User: The target is a DUF371 domain-containing protein from Halopiger.

Target sequence: MEEIIHARGHENVSAEHASTFEVTTDDYLTPAGDCILAIEADRAPADFDPDFIAACQDREATITFEIEADGHRDSVVGRGDPDLEFTNERSAVGRTSEYVDDRTIMNGAAFAAEGFDRELVEALADGAEATVTITVE

Starting minibinder: NLKKRLFKPPRTHDELVRFAVRQFGMKEEIARELVARYGDIIIERMYLFFVKNEISADQMLSDIEDALPTQYSGFVNDLGDFVLALQ

Structure prediction before any mutation:
Amino acid sequence: MEEIIHARGHENVSAEHASTFEVTTDDYLTPAGDCILAIEADRAPADFDPDFIAACQDREATITFEIEADGHRDSVVGRGDPDLEFTNERSAVGRTSEYVDDRTIMNGAAFAAEGFDRELVEALADGAEATVTITVE
Amino acid sequence: NLKKRLFKPPRTHDELVRFAVRQFGMKEEIARELVARYGDIIIERMYLFFVKNEISADQMLSDIEDALPTQYSGFVNDLGDFVLALQ
Repeated sequence: MEEIIHARGHENVSAEHASTFEVTTDDYLTPAGDCILAIEADRAPADFDPDFIAACQDREATITFEIEADGHRDSVVGRGDPDLEFTNERSAVGRTSEYVDDRTIMNGAAFAAEGFDRELVEALADGAEATVTITVE
Repeated sequence: NLKKRLFKPPRTHDELVRFAVRQFGMKEEIARELVARYGDIIIERMYLFFVKNEISADQMLSDIEDALPTQYSGFVNDLGDFVLALQ
């Protein structure tokens, strides 16, 4: 099962945050936003299909976050959790810890913003259009 | 929980800046911007959770998230991890 988000990079994308990564519907980004990979997302967790959400609400679920921009692609694997909410209307957050809030789409992620391929991050920092694919198994 | 009871939350803007920098590795300039604009509500919500036990950890984090622009999500995210580690 999968969900697709269309978004874009921004000149202030740094992807330096050690514990989280994020995609947001916001239309701006400052240097403070070091977990944010892409902005102007056309969808948020609250827009996801109920069956996809239910599949993610399982501690045994494997969730993969993939992002592609300008021919560069990378992905990170994390887990589902019964406490995932998918109710936030602004941001999707992946995290390496076990914490959960209404923005969280996976926890236990293998890496966070700082772990994404630097050529991909450079494409995002050039403002490239981005496609996010979130898969649950 | 003993770790929660021993933690003394920041009570001033200067203390909150030092907490964000030392505990979360936030760049000092960014921490000062965050605290100058939102420090009062962060301090208050942390006080209600850590000292007064009047709100839950989830309520503290939700209140702070709602008050902060998305660009400061790293702070909210790190605070969530910090609180989890105390429990």

Expert: All structures and outcomes here are computed, and none has been tested by experiment.

User: The binder's Ile30, in helix 3, rests against the target's Ala32. What does Ile30→Met do?

Expert: Computed binding goes down sharply. Met30 touches the target's Pro31 as well as Ala32, and the binder's Glu65 gains a salt bridge to the target's Arg90. These added contacts don't explain the loss, though flexible methionine may fit less well than branched isoleucine.

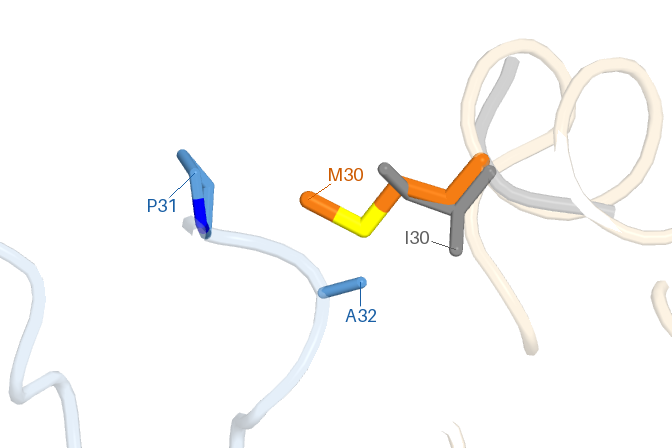
Ile30→Met beside Pro31 and Ala32, with the old side chain gray, the new one orange and target residues blue. Only one of the repeated predictions is pictured each time, with dashes for its possible hydrogen bonds; the text counts only contacts that most of the models share.

User: Glu65, in binder helix 4, lies against the target's Arg103 and forms a salt bridge with it, close to Asp101 and Asp102. What about Glu65→Gln?

Expert: The modelled interface improves, making this mutant the baseline. Gln65 stays against Arg103 and hydrogen-bonds to both it and Asp102. The neutral amide probably relieves repulsion from the aspartates while keeping glutamate's reach.

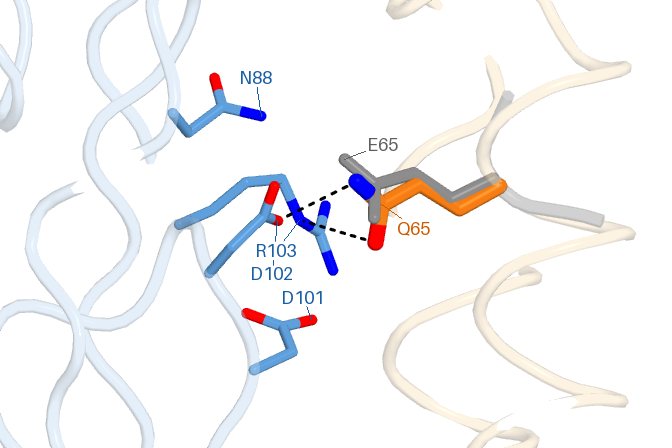
Glu65→Gln with the target's Asp101, Asp102 and Arg103.

User: Ser73, in binder helix 5, hydrogen-bonds to the target's Glu22 and Arg103. How does Ser73→Tyr fare?

Expert: It brings a large drop in computed binding. Tyr73 leans on Arg103 but makes neither hydrogen bond. The ring likely carries its hydroxyl too far out for partners that serine reaches easily.

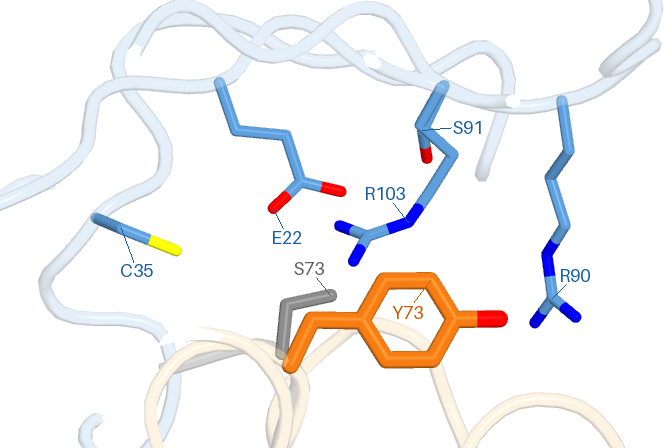
Ser73→Tyr near the target's Glu22 and Arg103.

User: The binder's loop residue Thr70 hydrogen-bonds to the target's Asp26 and Arg90. What happens with Thr70→Ser?

Expert: The modelled interface deteriorates. Ser70 keeps the same bonds, so the contacts offer no explanation. Threonine's methyl group may help hold the loop in shape.

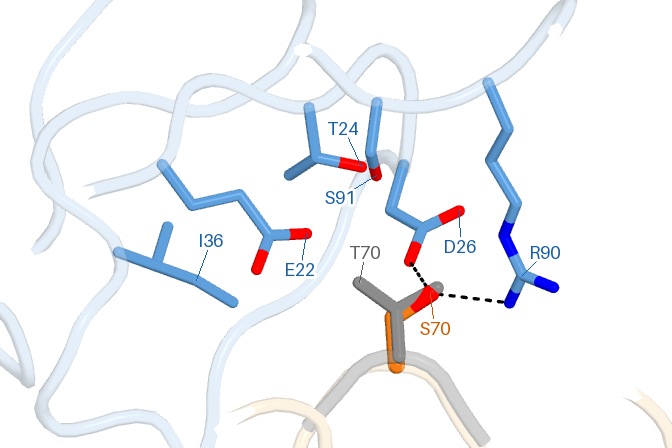
Thr70→Ser with the target's Asp26 and Arg90.

User: Tyr72, in the same loop, sits against the target's Ala32. And Tyr72→Lys?

Expert: Computed binding goes down steeply. Lys72 still meets Ala32, and the binder's Thr70 settles against the target's Asp26. However, the binder's Gln71 loses touch with Ala32, and its Gly74 loses a backbone hydrogen bond to the target's His17. This suggests that the aromatic ring helps position its neighbors.

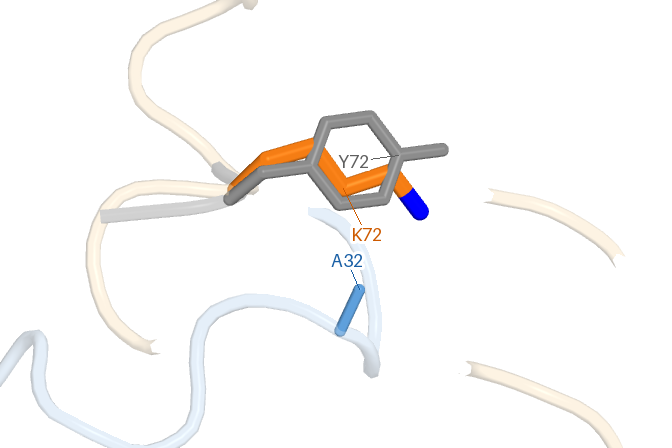
Tyr72→Lys beside the target's Ala32.

User: Leu84, in binder helix 5, lies against the target's Glu98 and Tyr99. What comes of Leu84→Met?

Expert: Computed binding is about level, and the baseline stays. Met84 touches the same residues, so one nonpolar side chain seems to stand in for the other.

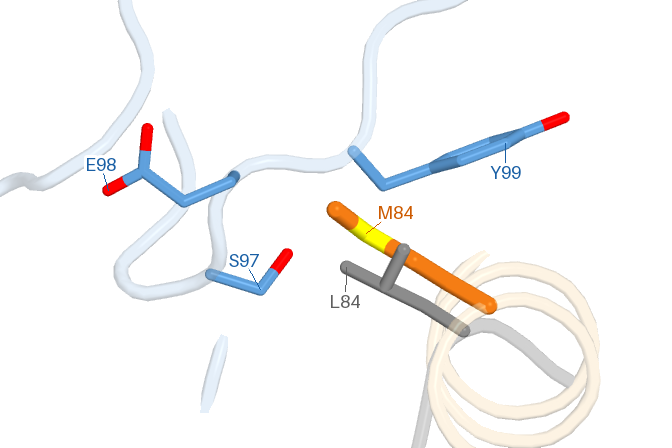
Leu84→Met with the target's Glu98 and Tyr99.

User: The binder's Asp81, also in helix 5, hydrogen-bonds to the target's Ser19 and Ser97. What does Asp81→Glu do?

Expert: Computed binding goes down. Glu81 keeps Ser97 and forms a salt bridge with the target's Arg95, but lets go of Ser19. With the charge unchanged, the extra length probably puts the carboxylate in a less suitable spot.

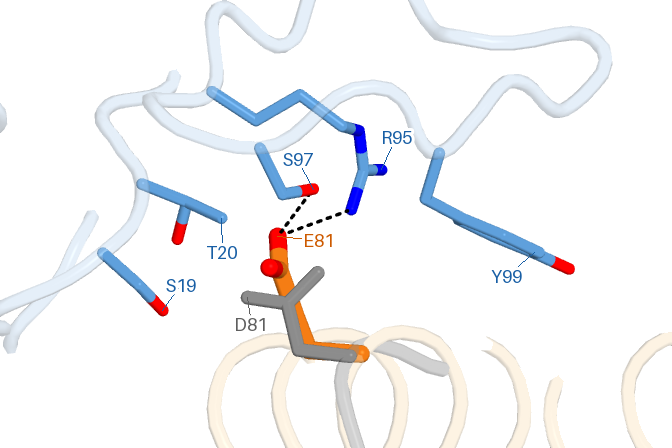
Asp81→Glu among the target's Ser19, Arg95 and Ser97.

User: The binder's Gln65 hydrogen-bonds to the target's Asp102 and Arg103 and rests along that arginine. How about Gln65→Asp?

Expert: This mutant's modelled interface deteriorates. Asp65 forms salt bridges with the target's Arg90 and Arg103, and the binder's Thr70 comes up against Arg90. But negative charge is back beside Asp102, and, as with glutamate, repulsion plausibly outweighs the attraction.

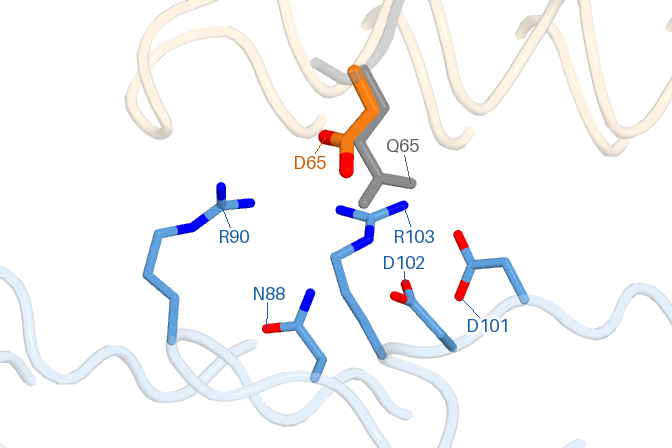
Gln65→Asp with the target's Arg90, Asp102 and Arg103.

User: And Gln65→Phe, replacing that same amide bonded to Asp102 and Arg103?

Expert: Computed binding goes down a long way. Phe65 lies against Arg103 without any hydrogen bonds. Removing the charge is apparently not enough, as this patch also seems to need a polar partner.

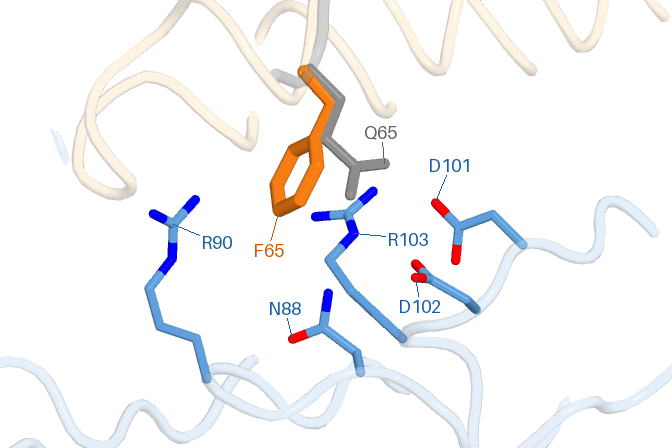
Gln65→Phe beside the target's Asp102 and Arg103.

User: Asn77, in binder helix 5, nestles against the target's Thr20 and hydrogen-bonds to it and to Arg103. What about Asn77→Gln?

Expert: The modelled interface deteriorates badly. Gln77 keeps its hold on Thr20 and reaches the target's Val93, but loses Arg103. The longer side chain likely overshoots the position from which an amide can link Thr20 and Arg103.

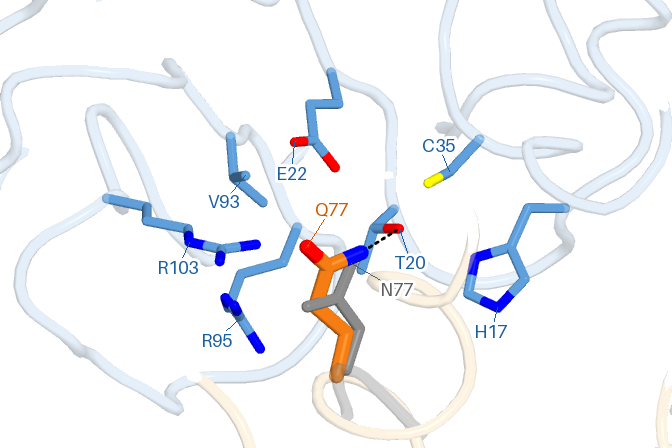
Asn77→Gln with the target's Thr20, Val93 and Arg103.

User: What if that link between Thr20 and Arg103 is changed by Asn77→Asp?

Expert: There is little change in computed binding, so Asn77 stays. Asp77 retains Thr20 and forms salt bridges with the target's Arg95 and Arg103. It also sits near the target's acidic Glu22 and Asp101, and the binder's Gly74 loses its bond to His17. Gains and costs may cancel in a side chain of the same size.

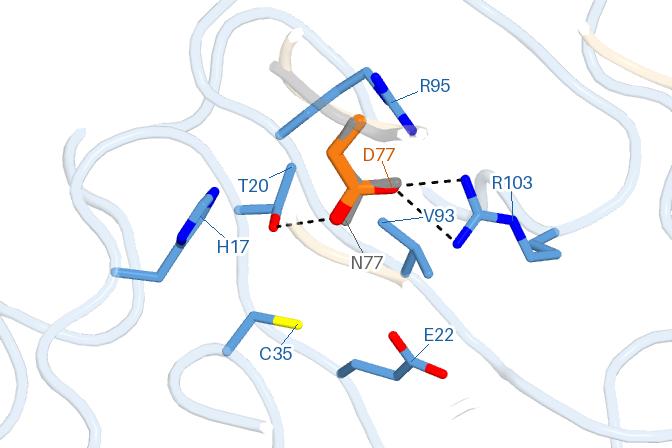
Asn77→Asp among the target's Thr20, Glu22, Arg95 and Arg103.

User: Back at the binder's Leu84, against the target's Glu98 and Tyr99, what does Leu84→Asp do?

Expert: The modelled interface holds roughly steady, and leucine is kept. Asp84 touches only Tyr99. Tolerance of so different a residue suggests that this position contributes little.

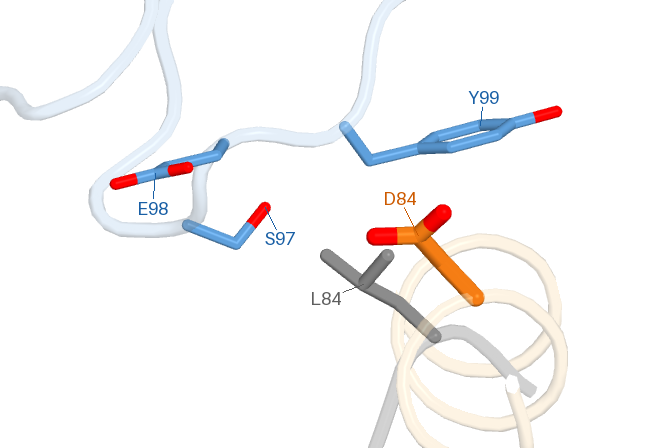
Leu84→Asp near the target's Glu98 and Tyr99.

User: Gly74, in binder helix 5, makes a backbone hydrogen bond to the target's His17. How does Gly74→Ser fare?

Expert: Computed binding goes up, and Ser74 joins Gln65 in the baseline. In place of the backbone bond, serine fits against the target's His17 and Cys35 and hydrogen-bonds to Asp34. It probably fills space that glycine leaves empty while giving the aspartate a partner.

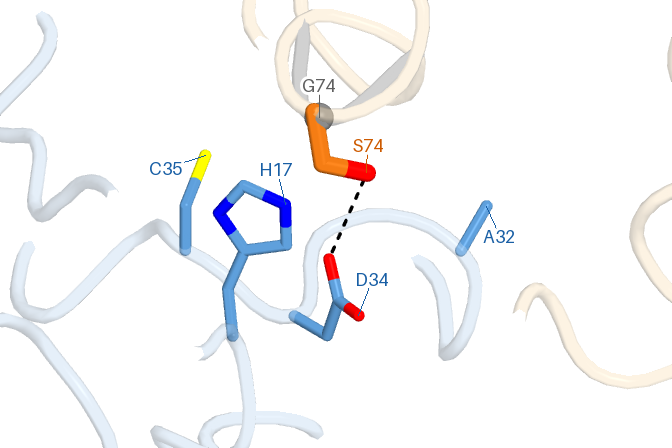
Gly74→Ser with the target's His17, Asp34 and Cys35.

User: Lys27, in a binder loop, forms a salt bridge with the target's Glu16. What happens with Lys27→Arg?

Expert: Computed binding hardly moves, leaving the baseline as it is. Arg27 loses the salt bridge and only grazes the target's Pro31, so that bridge seems dispensable.

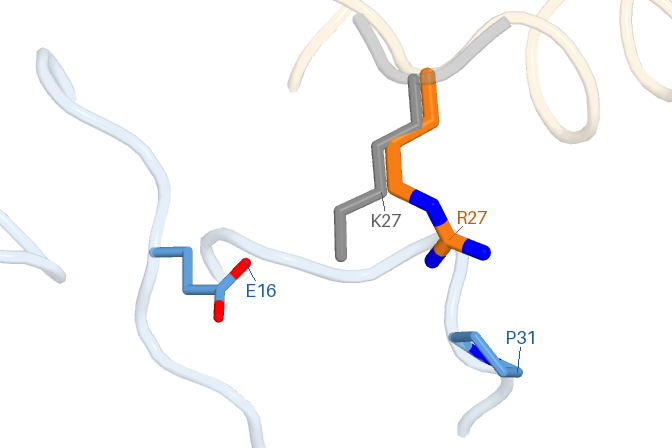
Lys27→Arg near the target's Glu16 and Pro31.

User: What about Tyr72→Ile, where the binder's ring meets the target's Ala32?

Expert: The modelled interface deteriorates severely. Ile72 scarcely reaches Ala32. The binder's Gln71 loses its Ala32 contact and its hydrogen bond to the target's Thr30, touching Tyr28 instead, while Thr70 rests against the target's Asp26. As with lysine, the loop appears to shift without the ring, and being nonpolar is no substitute.

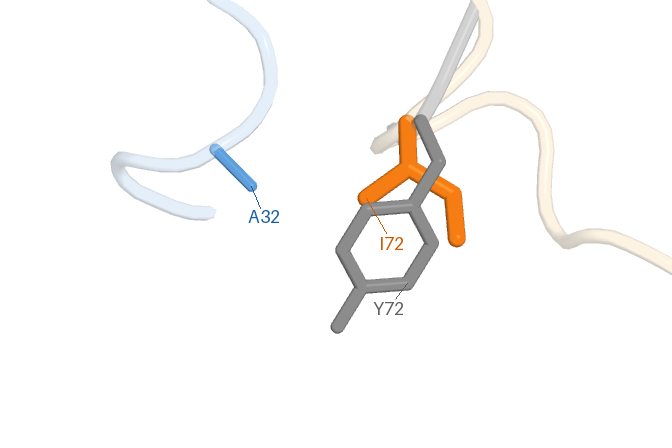
Tyr72→Ile beside the target's Ala32.

User: In this baseline, the binder's Thr70 touches the target's Thr24 and hydrogen-bonds to Asp26. And Thr70→Arg?

Expert: The fall in computed binding is large. Arg70 forms a salt bridge with Asp26, but leaves Thr24 and presses against the target's Arg90. Bulk and like-charge repulsion are the likely costs.

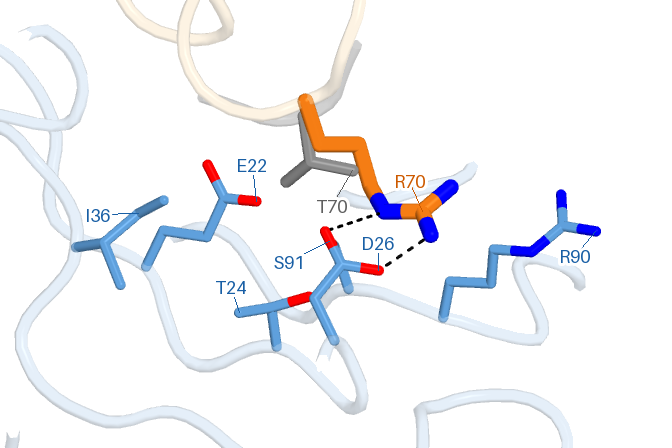
Thr70→Arg among the target's Thr24, Asp26 and Arg90.

User: What comes of Leu84→Tyr, at the binder's contact with the target's Glu98 and Tyr99?

Expert: The modelled interface is much the same, so leucine remains. Tyr84 touches both residues, while the binder's Gln71 loses contact with the target's Ala32. Position 84 again looks permissive.

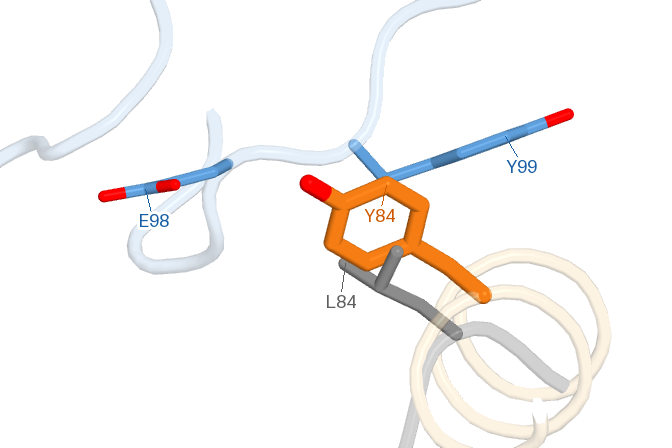
Leu84→Tyr with the target's Glu98 and Tyr99.

User: The binder's Asn77 still hydrogen-bonds to the target's Thr20 and Arg103. What does Asn77→Pro do?

Expert: Computed binding goes down heavily. Pro77 touches the target's Thr20, Arg95 and Tyr99 but makes no hydrogen bonds. The binder's Ser74 also loses its bond to Asp34, and Leu84 its contact with Glu98. Proline probably distorts helix 5 as well as removing the polar link.

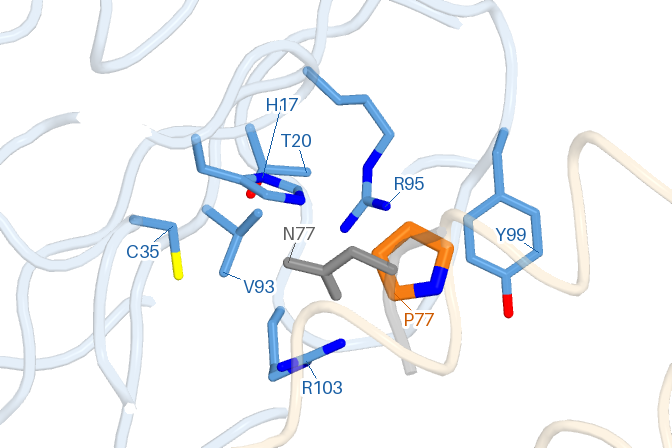
Asn77→Pro among the target's Thr20, Arg95, Tyr99 and Arg103.

User: Which design is best overall, and what does this target want?

Expert: The best carries Glu65→Gln and Gly74→Ser, and its confidently modelled interface is greatly improved over the start.

Final sequence: NLKKRLFKPPRTHDELVRFAVRQFGMKEEIARELVARYGDIIIERMYLFFVKNEISADQMLSDIQDALPTQYSSFVNDLGDFVLALQ

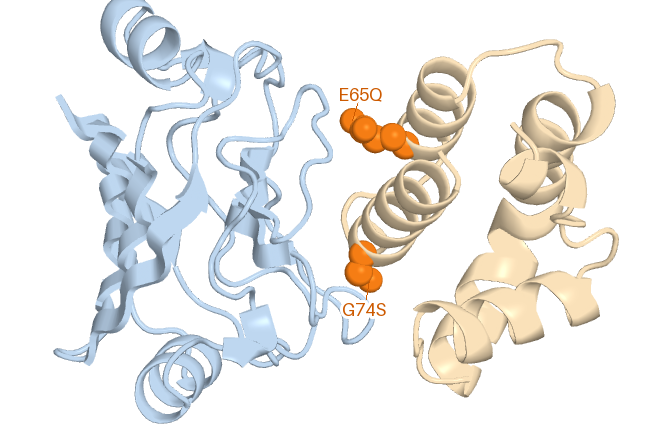
The final complex, with the target pale blue, the binder pale orange and the side chains that differ from the start as orange spheres.

The predictions favor short polar side chains along binder helix 5: Ser73 for the target's Glu22 and Arg103, Ser74 for Asp34, Asn or Asp at 77 for Thr20 and Arg103, and Asp81 for Ser97. At binder position 65, they favor neutral, hydrogen-bonding glutamine beside the target's Asp102 and Arg103. They also prefer the binder's Thr70 by the target's Asp26, and its Ile30 and aromatic Tyr72 against Ala32. The binder's Leu61, Gln71 and Asp78 make contacts too, but are untested.

Binder position 84 tolerates varied side chains, and 27 accepts lysine or arginine. The predictions argue against an acid or phenylalanine at 65, longer side chains at 73, 77 and 81, proline at 77, methionine at 30, serine or arginine at 70, and losing the ring at 72. A new salt bridge alone is no sign of better computed binding on this surface of mixed charges.